# Editing a nanobody against a Caulobacter 2'-5' RNA ligase

The target was a 2'-5' RNA ligase from Caulobacter, and the site was a mostly helical patch of its surface.

Target sequence: MPDTLQLGLPGLESPTPTDRLMFLLYPDRRTAERIALEAARLKRASGLAGPLLQTGRLHITLHHLGDYAGLPNDIVSKGRFAGDAVEAGAFEVVFDRAASFANRSGNNPFTLQGGEGIQPLIAFQKALGEKMAGAALRPDRSFTPHITLLYDRQVMPEQAITPISWTVSRFALVQSKLGRTQHIVLREWDLG

Starting nanobody: EVQLVESGGGLVQPGGSLRLSCAASGFTFSSSNMAWFRQAPGKEREFVAESLPSGSTFYGASVVGRFTMSRDDSKNTVYLQMNSLRAEDTAVYYCAAGVRDSSGGGSIYWGQGTLVTVSS

This is the structural model for those sequences.
Amino acid sequence: MPDTLQLGLPGLESPTPTDRLMFLLYPDRRTAERIALEAARLKRASGLAGPLLQTGRLHITLHHLGDYAGLPNDIVSKGRFAGDAVEAGAFEVVFDRAASFANRSGNNPFTLQGGEGIQPLIAFQKALGEKMAGAALRPDRSFTPHITLLYDRQVMPEQAITPISWTVSRFALVQSKLGRTQHIVLREWDLG
Amino acid sequence: EVQLVESGGGLVQPGGSLRLSCAASGFTFSSSNMAWFRQAPGKEREFVAESLPSGSTFYGASVVGRFTMSRDDSKNTVYLQMNSLRAEDTAVYYCAAGVRDSSGGGSIYWGQGTLVTVSS
């Protein structure tokens, strides 16, 4: 049961959100550096103008728990409980292609994506979603695993890359300060 | 086996107080997140309060300032002191534990619940 009390009263405008709550995962440092190098190569090869995301900002979003004008305690506590309940071991992922998602705003994310190599990640996201539902949170109904490298006006078709793989061994509950380059890790879990 | 047993529910008038207890066994209590949730008839389960092993405590917006959660690690028990009760607090109250083992596995355990009825 999401807390919607900060959403508009009848006849009033809702406050502008300042915070986003997400479950996400970060590649380990070595893998993030490898992704950053590949992103730079792809940007040059494709003639993309958008700035590369900082290496420490590279991540995979698993679930979006909502945007808020300040995070309510209940959504954060439910997130901690959902994460605490996850019964999963570490797993391998492989990202083997790059492509843009077309965005109506023209600010298109250029991303790493996968095929068979991301199926364990899809299974993990579903398992986390089941624990979210048990904690009275609403999981994302759809999931296209990706790592955003940059935003650009161009939409790049799918292209193969030299595969990037690693073992996913942790995930996090993260507060993102909207309009700033700041992620705050609220809780992190190791996978067995 | 993990057990969570709530007690202390009952009928109370608006403005009254109740103290709920939840006795826990079968896991390492002192390292576990403990929480209270509630569910009113026809409603989804609502977060009430959470107590972390660190001593941090968090409350839902509808109860902050009126309810106080505490834990006693020596008795493996959490408490919910509910003051200034309102009709809207009528619900079954559930104790919950987030339990992680050393191998990275985890589970949420739930008690059977205790009914609190606030009625004039």

All structures and outcomes here were predicted by computer and have not been tested experimentally. Numbering runs sequentially along each chain, and every edited residue belongs to the binder.

At the outset, the binder's Asn33, Ala35, Glu50, Ala96 and Ile108 surrounded the target's Phe81. Its CDR2 loop met the target's Asn73 and Arg80, while CDR3 reached the target's Asp84, Val86 and Glu87. Each mutant was built from, and compared with, the best design so far.

## Tyrosine in place of Phe58, alanine in place of Gly106

Given these edits, the binder was predicted to bind far worse. Phe58 had rested against the target's Asn73 and Arg80, and Gly106 had formed a backbone hydrogen bond with the target's Val86. The mutant had no reliable pose, and either edit could have been responsible.

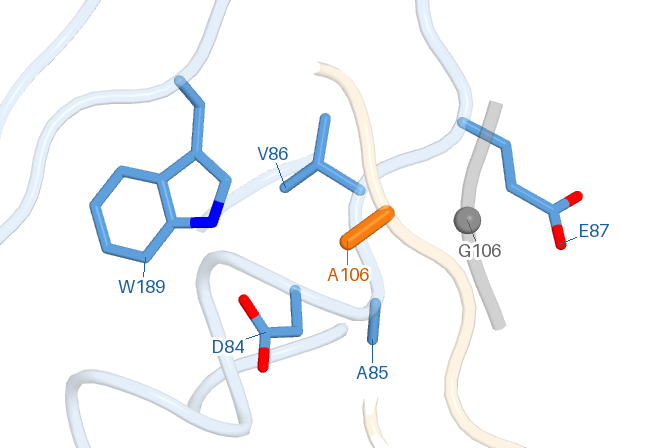
Alanine in place of Gly106 near the target's Asp84 to Glu87, with the old side chain gray, the new one orange and target residues blue. Throughout, dashed lines are the polar contacts of just the one model drawn; the text follows the consensus of the predictions, so the two can differ.

## Alanine in place of Gly106

This edit alone loosened the predicted grip greatly and left the pose uncertain, enough to account for the previous result. Glycine permits close approaches and unusual backbone angles, so even a methyl group may have disturbed the bond to the target's Val86.

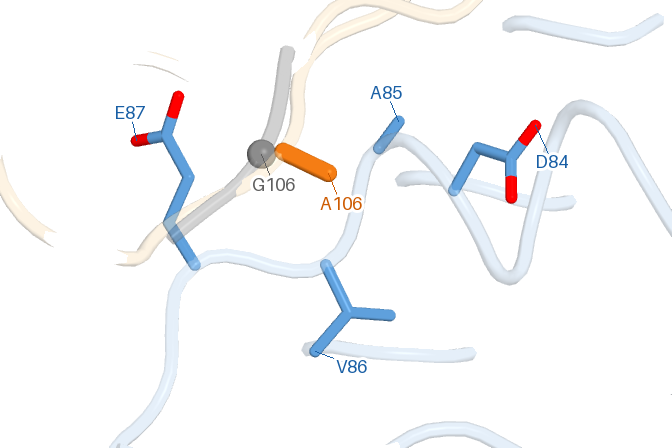
Alanine in place of Gly106 beside the target's Ala85 and Val86.

## Glutamate in place of Arg100, lysine in place of Gly105

Predicted binding deteriorated sharply, with no dependable pose. Arg100 had hydrogen-bonded to the backbone of the target's Asp84, Val86 and Asp190, while Gly105 only grazed Val86. Glutamate cannot donate such bonds and may have been repelled by the aspartates, though lysine could share the blame.

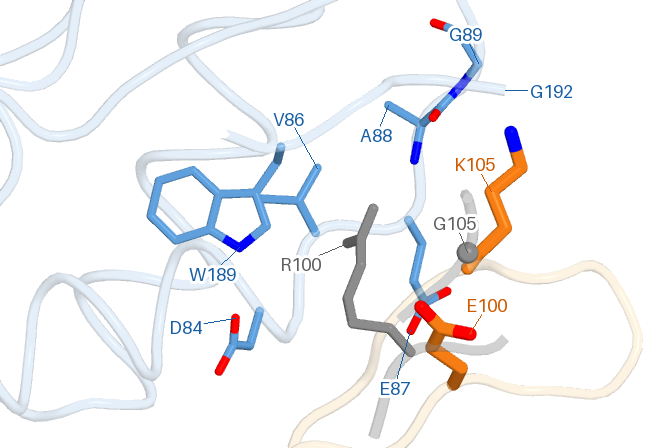
Glutamate in place of Arg100 and lysine in place of Gly105, near the target's Asp84, Val86 and Trp189.

## Tyrosine in place of Phe58, asparagine in place of Ser107

With this pair, the binder was expected to bind better. Tyr58 kept the ring's packing against the target's Asn73 and Arg80. Asn107 lost serine's hydrogen bond to the target's Glu87 and only brushed that area. These contacts did not explain the gain. Both edits were carried forward.

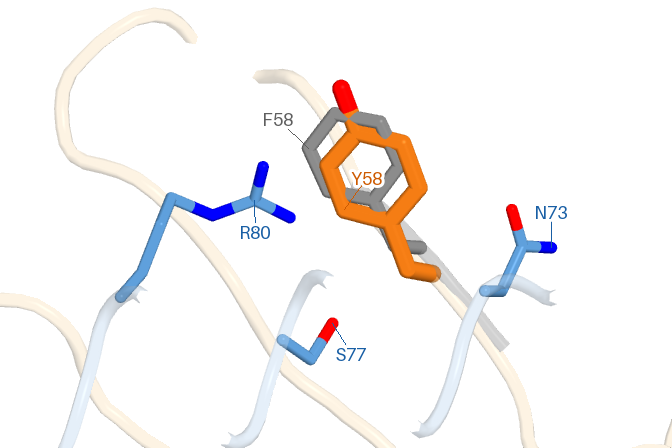
Tyrosine in place of Phe58 beside the target's Asn73, Ser77 and Arg80.

## Alanine in place of Gly106, on the updated design

The predicted grip was greatly loosened, and no clear pose emerged. Gly106 had still been bonded to the backbone of the target's Val86, and changing its neighbor evidently had not made room for alanine.

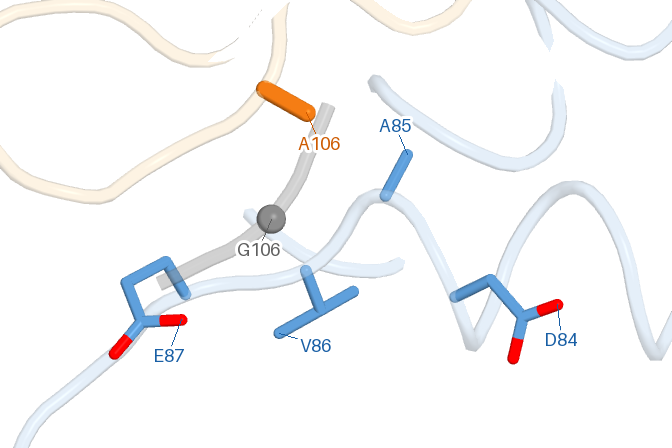
Alanine in place of Gly106 near the target's Val86 and Glu87.

## Arginine in place of Tyr58, glutamine in place of Gly105

Modelled binding fell far below that of the best design so far, without a trustworthy pose. Arginine replaced a ring lying against the target's Arg80, perhaps setting like charges together. Glutamine might also have constrained the loop where Gly105 skimmed the target's Val86 and Glu87.

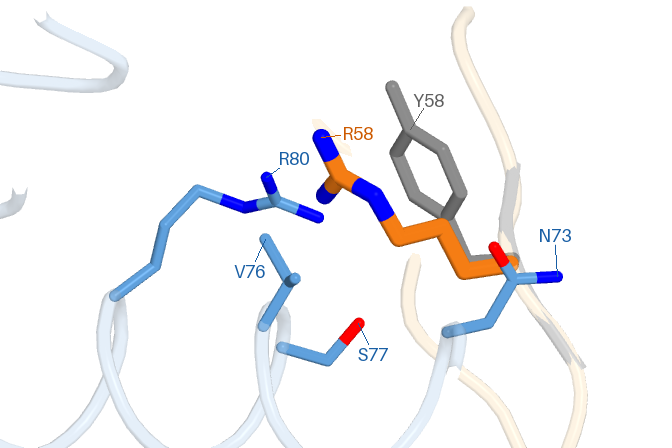
Arginine in place of Tyr58, laid onto the earlier pose near the target's Asn73 and Arg80.

## Serine in place of Glu50, glutamine in place of Asn107

This mutant was predicted to bind far worse and could not be placed reliably. Glu50 had made a salt bridge with the target's Arg80, hydrogen-bonded to its Ser77 and leaned on its Phe81. Short, neutral serine cannot form that bridge, a plausible cause, although the edit at lightly engaged Asn107 was not tested separately.

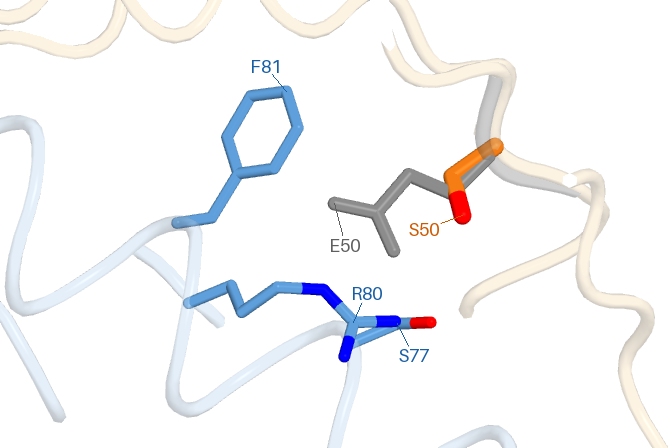
Serine in place of Glu50, laid onto the earlier pose near the target's Ser77, Arg80 and Phe81.

## Alanine in place of Gly104, phenylalanine in place of Gly106

These edits weakened the predicted hold severely and left the pose unresolved. Gly104 had made only glancing contacts, including with the target's Glu87 and Asp190. A ring at 106 probably fitted no better than alanine had beside the target's Val86.

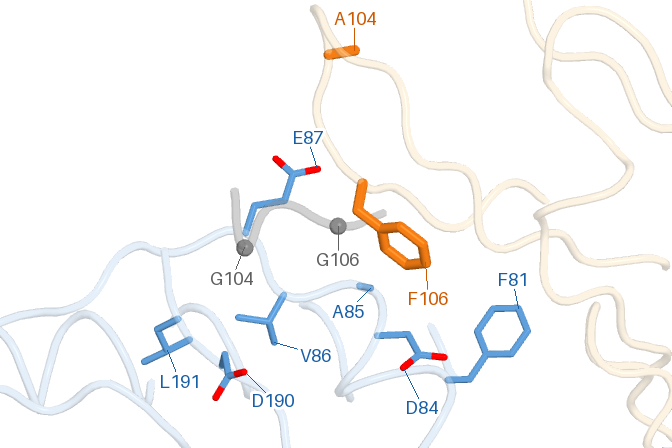
Alanine in place of Gly104 and phenylalanine in place of Gly106, near the target's Val86, Glu87 and Asp190.

## Alanine in place of Gly105, proline in place of Asn107

Computed binding dropped steeply, with no settled pose. Both original residues had touched the target only faintly, around its Glu87. Losing a glycine and adding a proline both restrict a backbone, so the loop may have lost the shape that positioned Gly106.

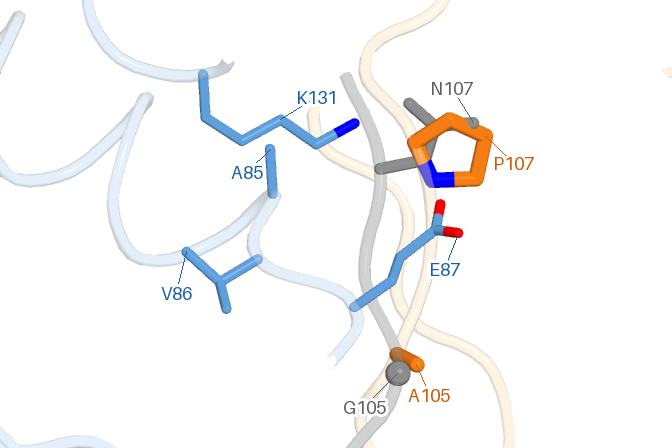
Alanine in place of Gly105 and proline in place of Asn107, near the target's Val86, Glu87 and Lys131.

## Arginine in place of Gly98

Given arginine here, the binder was expected to bind far worse, and its pose was uncertain. Gly98 had lain just within reach of the target's Phe81 and Asp84. Despite the nearby acid, a long charged chain may have been hard to bury beside the aromatic ring.

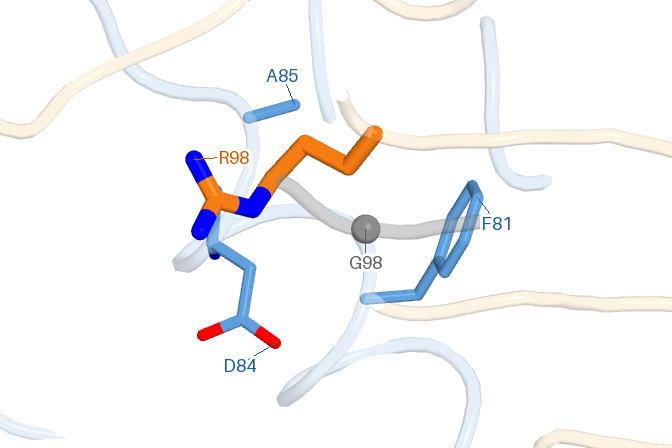
Arginine in place of Gly98 beside the target's Phe81, Asp84 and Ala85.

## Tryptophan in place of Glu50

The predicted grip slackened drastically, and no credible pose remained. Like serine, tryptophan could not maintain the salt bridge to the target's Arg80. Problems with both a small and a large replacement suggested that the charge mattered.

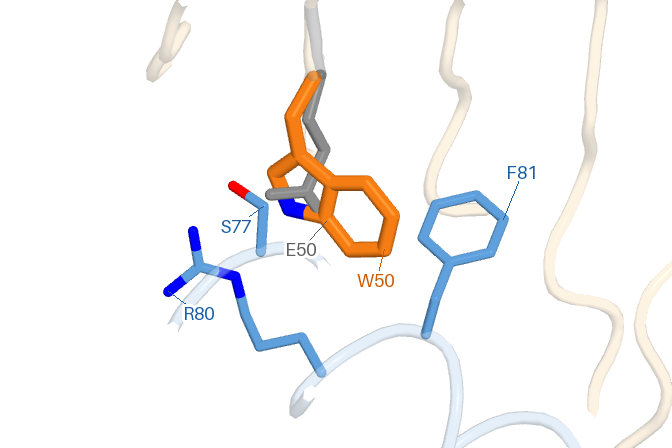
Tryptophan in place of Glu50, laid onto the earlier pose near the target's Ser77, Arg80 and Phe81.

## Aspartate in place of Tyr58

Predicted binding deteriorated relative to the best design so far, and the pose was unclear. Aspartate might have paired with the target's Arg80, but it removed the flat ring covering that residue and Asn73. Aromatic packing seemed to matter more here than opposite charge.

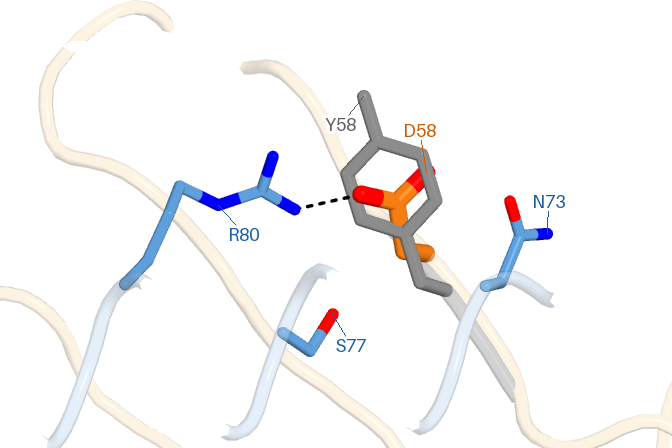
Aspartate in place of Tyr58 near the target's Asn73, Ser77 and Arg80.

## Tryptophan in place of Asn107, valine in place of Ile108

With both edits, the binder was predicted to bind far worse and lacked a dependable pose. Ile108 had nestled against the target's Phe81 and Ala85. Shorter valine may have left a gap, or tryptophan may have crowded a spot that Asn107 scarcely touched.

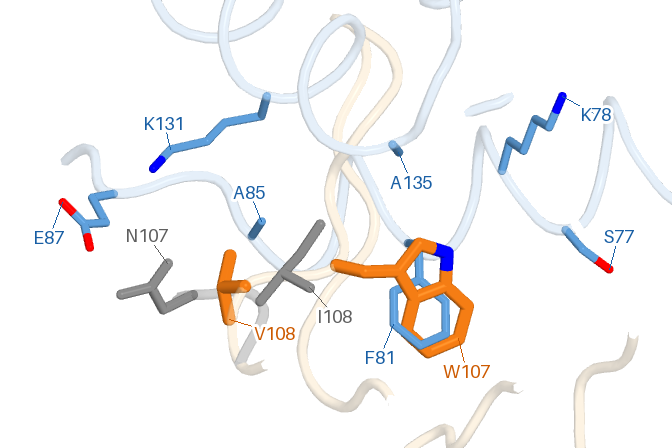
Tryptophan in place of Asn107 and valine in place of Ile108, laid onto the earlier pose near the target's Phe81, Ala85 and Lys131.

## Leucine in place of Gly98, tyrosine in place of Gly104

These edits tightened the predicted grip greatly. Leu98 packed against the target's Phe81, Asp84 and Ala85, where glycine had offered almost nothing. Tyr104 gave up glycine's faint contacts and made no lasting ones. Filling space with a hydrophobic side chain was the likelier cause, but neither edit was isolated.

Other contacts shifted too. The binder's framework gained packing between Phe37 and the target's Phe81, plus backbone hydrogen bonds from Arg45 and Phe47 to the target's Lys78 and Asp74, respectively. The binder's Asn33 and Phe47 stopped packing against the target's Phe81 and Asp74, and Glu50 lost its bond to the target's Ser77. Both edits were carried forward.

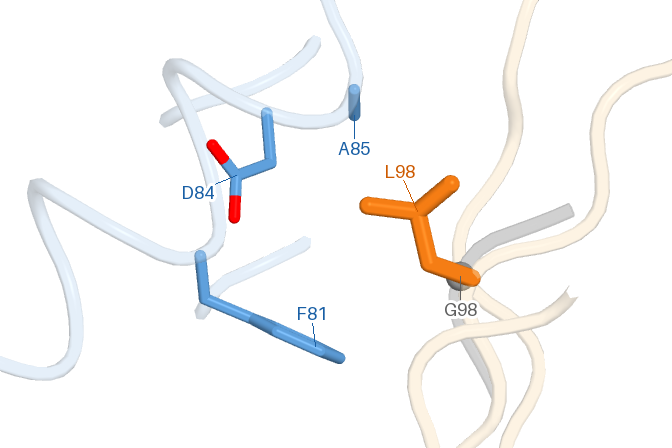
Leucine in place of Gly98 near the target's Phe81, Asp84 and Ala85, with the old binder laid onto the new pose.

## Leucine in place of Tyr104, valine in place of Ile108

Modelled binding declined sharply. Neither residue at 104 held a stable contact. Ile108 had covered the target's Phe81, Ala85, Gly134 and Ala135, whereas valine reached only Phe81, and the binder's Ala96 lost its packing on that ring. The shorter side chain was the probable cause, though it was not tested alone.

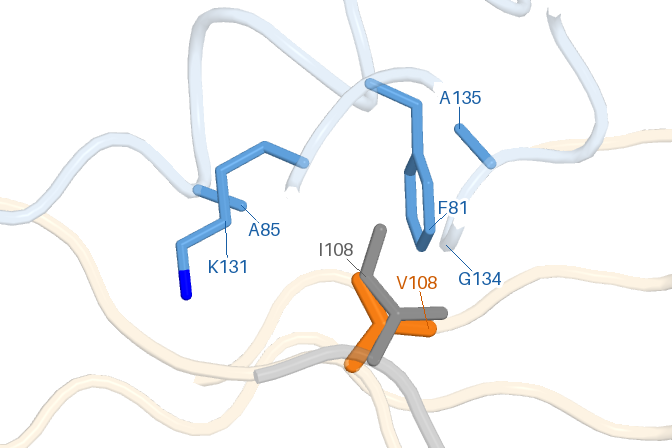
Valine in place of Ile108 near the target's Phe81, Ala85, Gly134 and Ala135.

## Arginine in place of Asp101, serine in place of Ile108

This mutant was expected to bind far worse and had no convincing pose. Asp101 had only brushed the target's Glu87. Small, polar serine probably could not cover the hydrophobic patch beneath Ile108, although the charge reversal may have contributed.

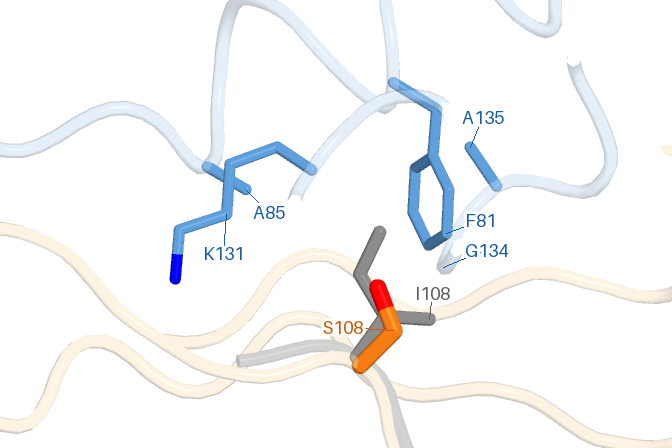
Serine in place of Ile108, laid onto the earlier pose near the target's Phe81, Ala85 and Ala135.

## Tyrosine in place of Leu52, glutamate in place of Leu98

The predicted hold became far weaker, and the pose was undetermined. Leu52 had only grazed the target's Asp84. Glutamate at 98 would bring a negative charge beside that aspartate and forfeit hydrophobic packing on the target's Phe81, though tyrosine's bulk could also have mattered.

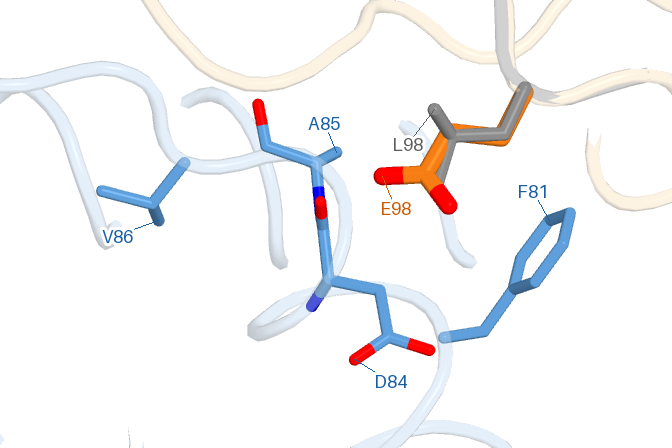
Glutamate in place of Leu98, laid onto the earlier pose near the target's Phe81, Asp84 and Ala85.

## Isoleucine in place of Leu98

Predicted binding improved over the best design so far. Isoleucine met the same target residues as leucine: Phe81, Asp84 and Ala85. Its branch nearer the backbone may have fitted more snugly, but the contacts did not reveal why. The edit was kept.

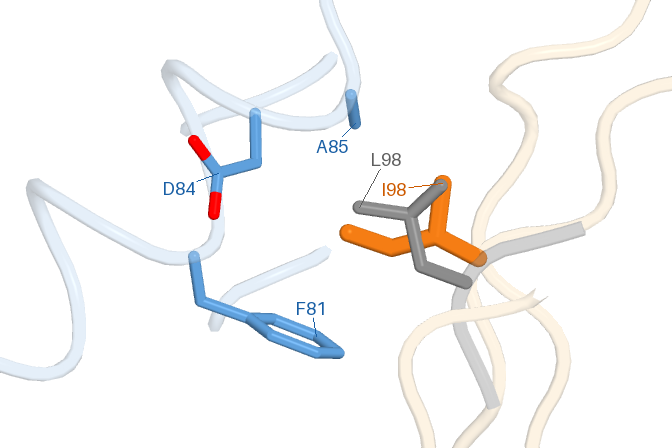
Isoleucine in place of Leu98 beside the target's Phe81, Asp84 and Ala85.

## What this target wants from a binder

That last mutant was the best overall, carrying Tyr58, Ile98, Tyr104 and Asn107. It had a confident pose and was predicted to bind far better than the starting nanobody.

Final sequence: EVQLVESGGGLVQPGGSLRLSCAASGFTFSSSNMAWFRQAPGKEREFVAESLPSGSTYYGASVVGRFTMSRDDSKNTVYLQMNSLRAEDTAVYYCAAIVRDSSYGGNIYWGQGTLVTVSS

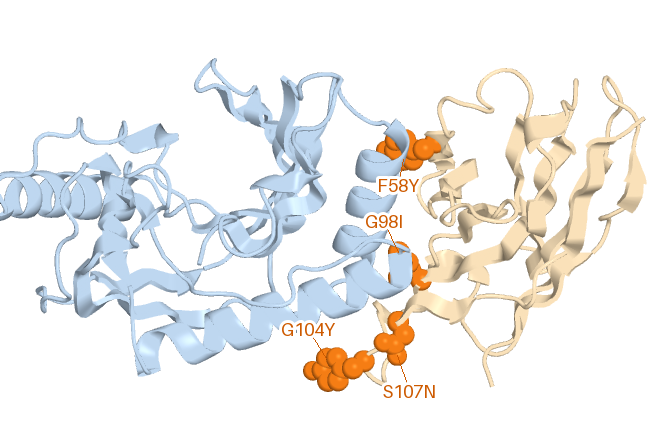
The final complex, with the target pale blue, the binder pale orange and side chains that differ from the start as orange spheres.

The predictions favored hydrophobic packing around the target's Phe81 and Ala85, with isoleucine at binder positions 98 and 108, supported by Ala35, Phe37 and Ala96. Against the target's Arg80, they favored glutamate at 50 for a salt bridge and an aromatic ring at 58. In CDR3, they favored glycine at 106, whose final backbone bonds were to the target's Glu87 and Lys131. Arg100, bonded to the backbone of the target's Asp84, also appeared worth keeping.

The predictions argued against adding a side chain at 106, removing the acid at 50, or placing charges at 58 or 98. On evidence from paired edits only, they also discouraged shortening Ile108 or replacing Gly105.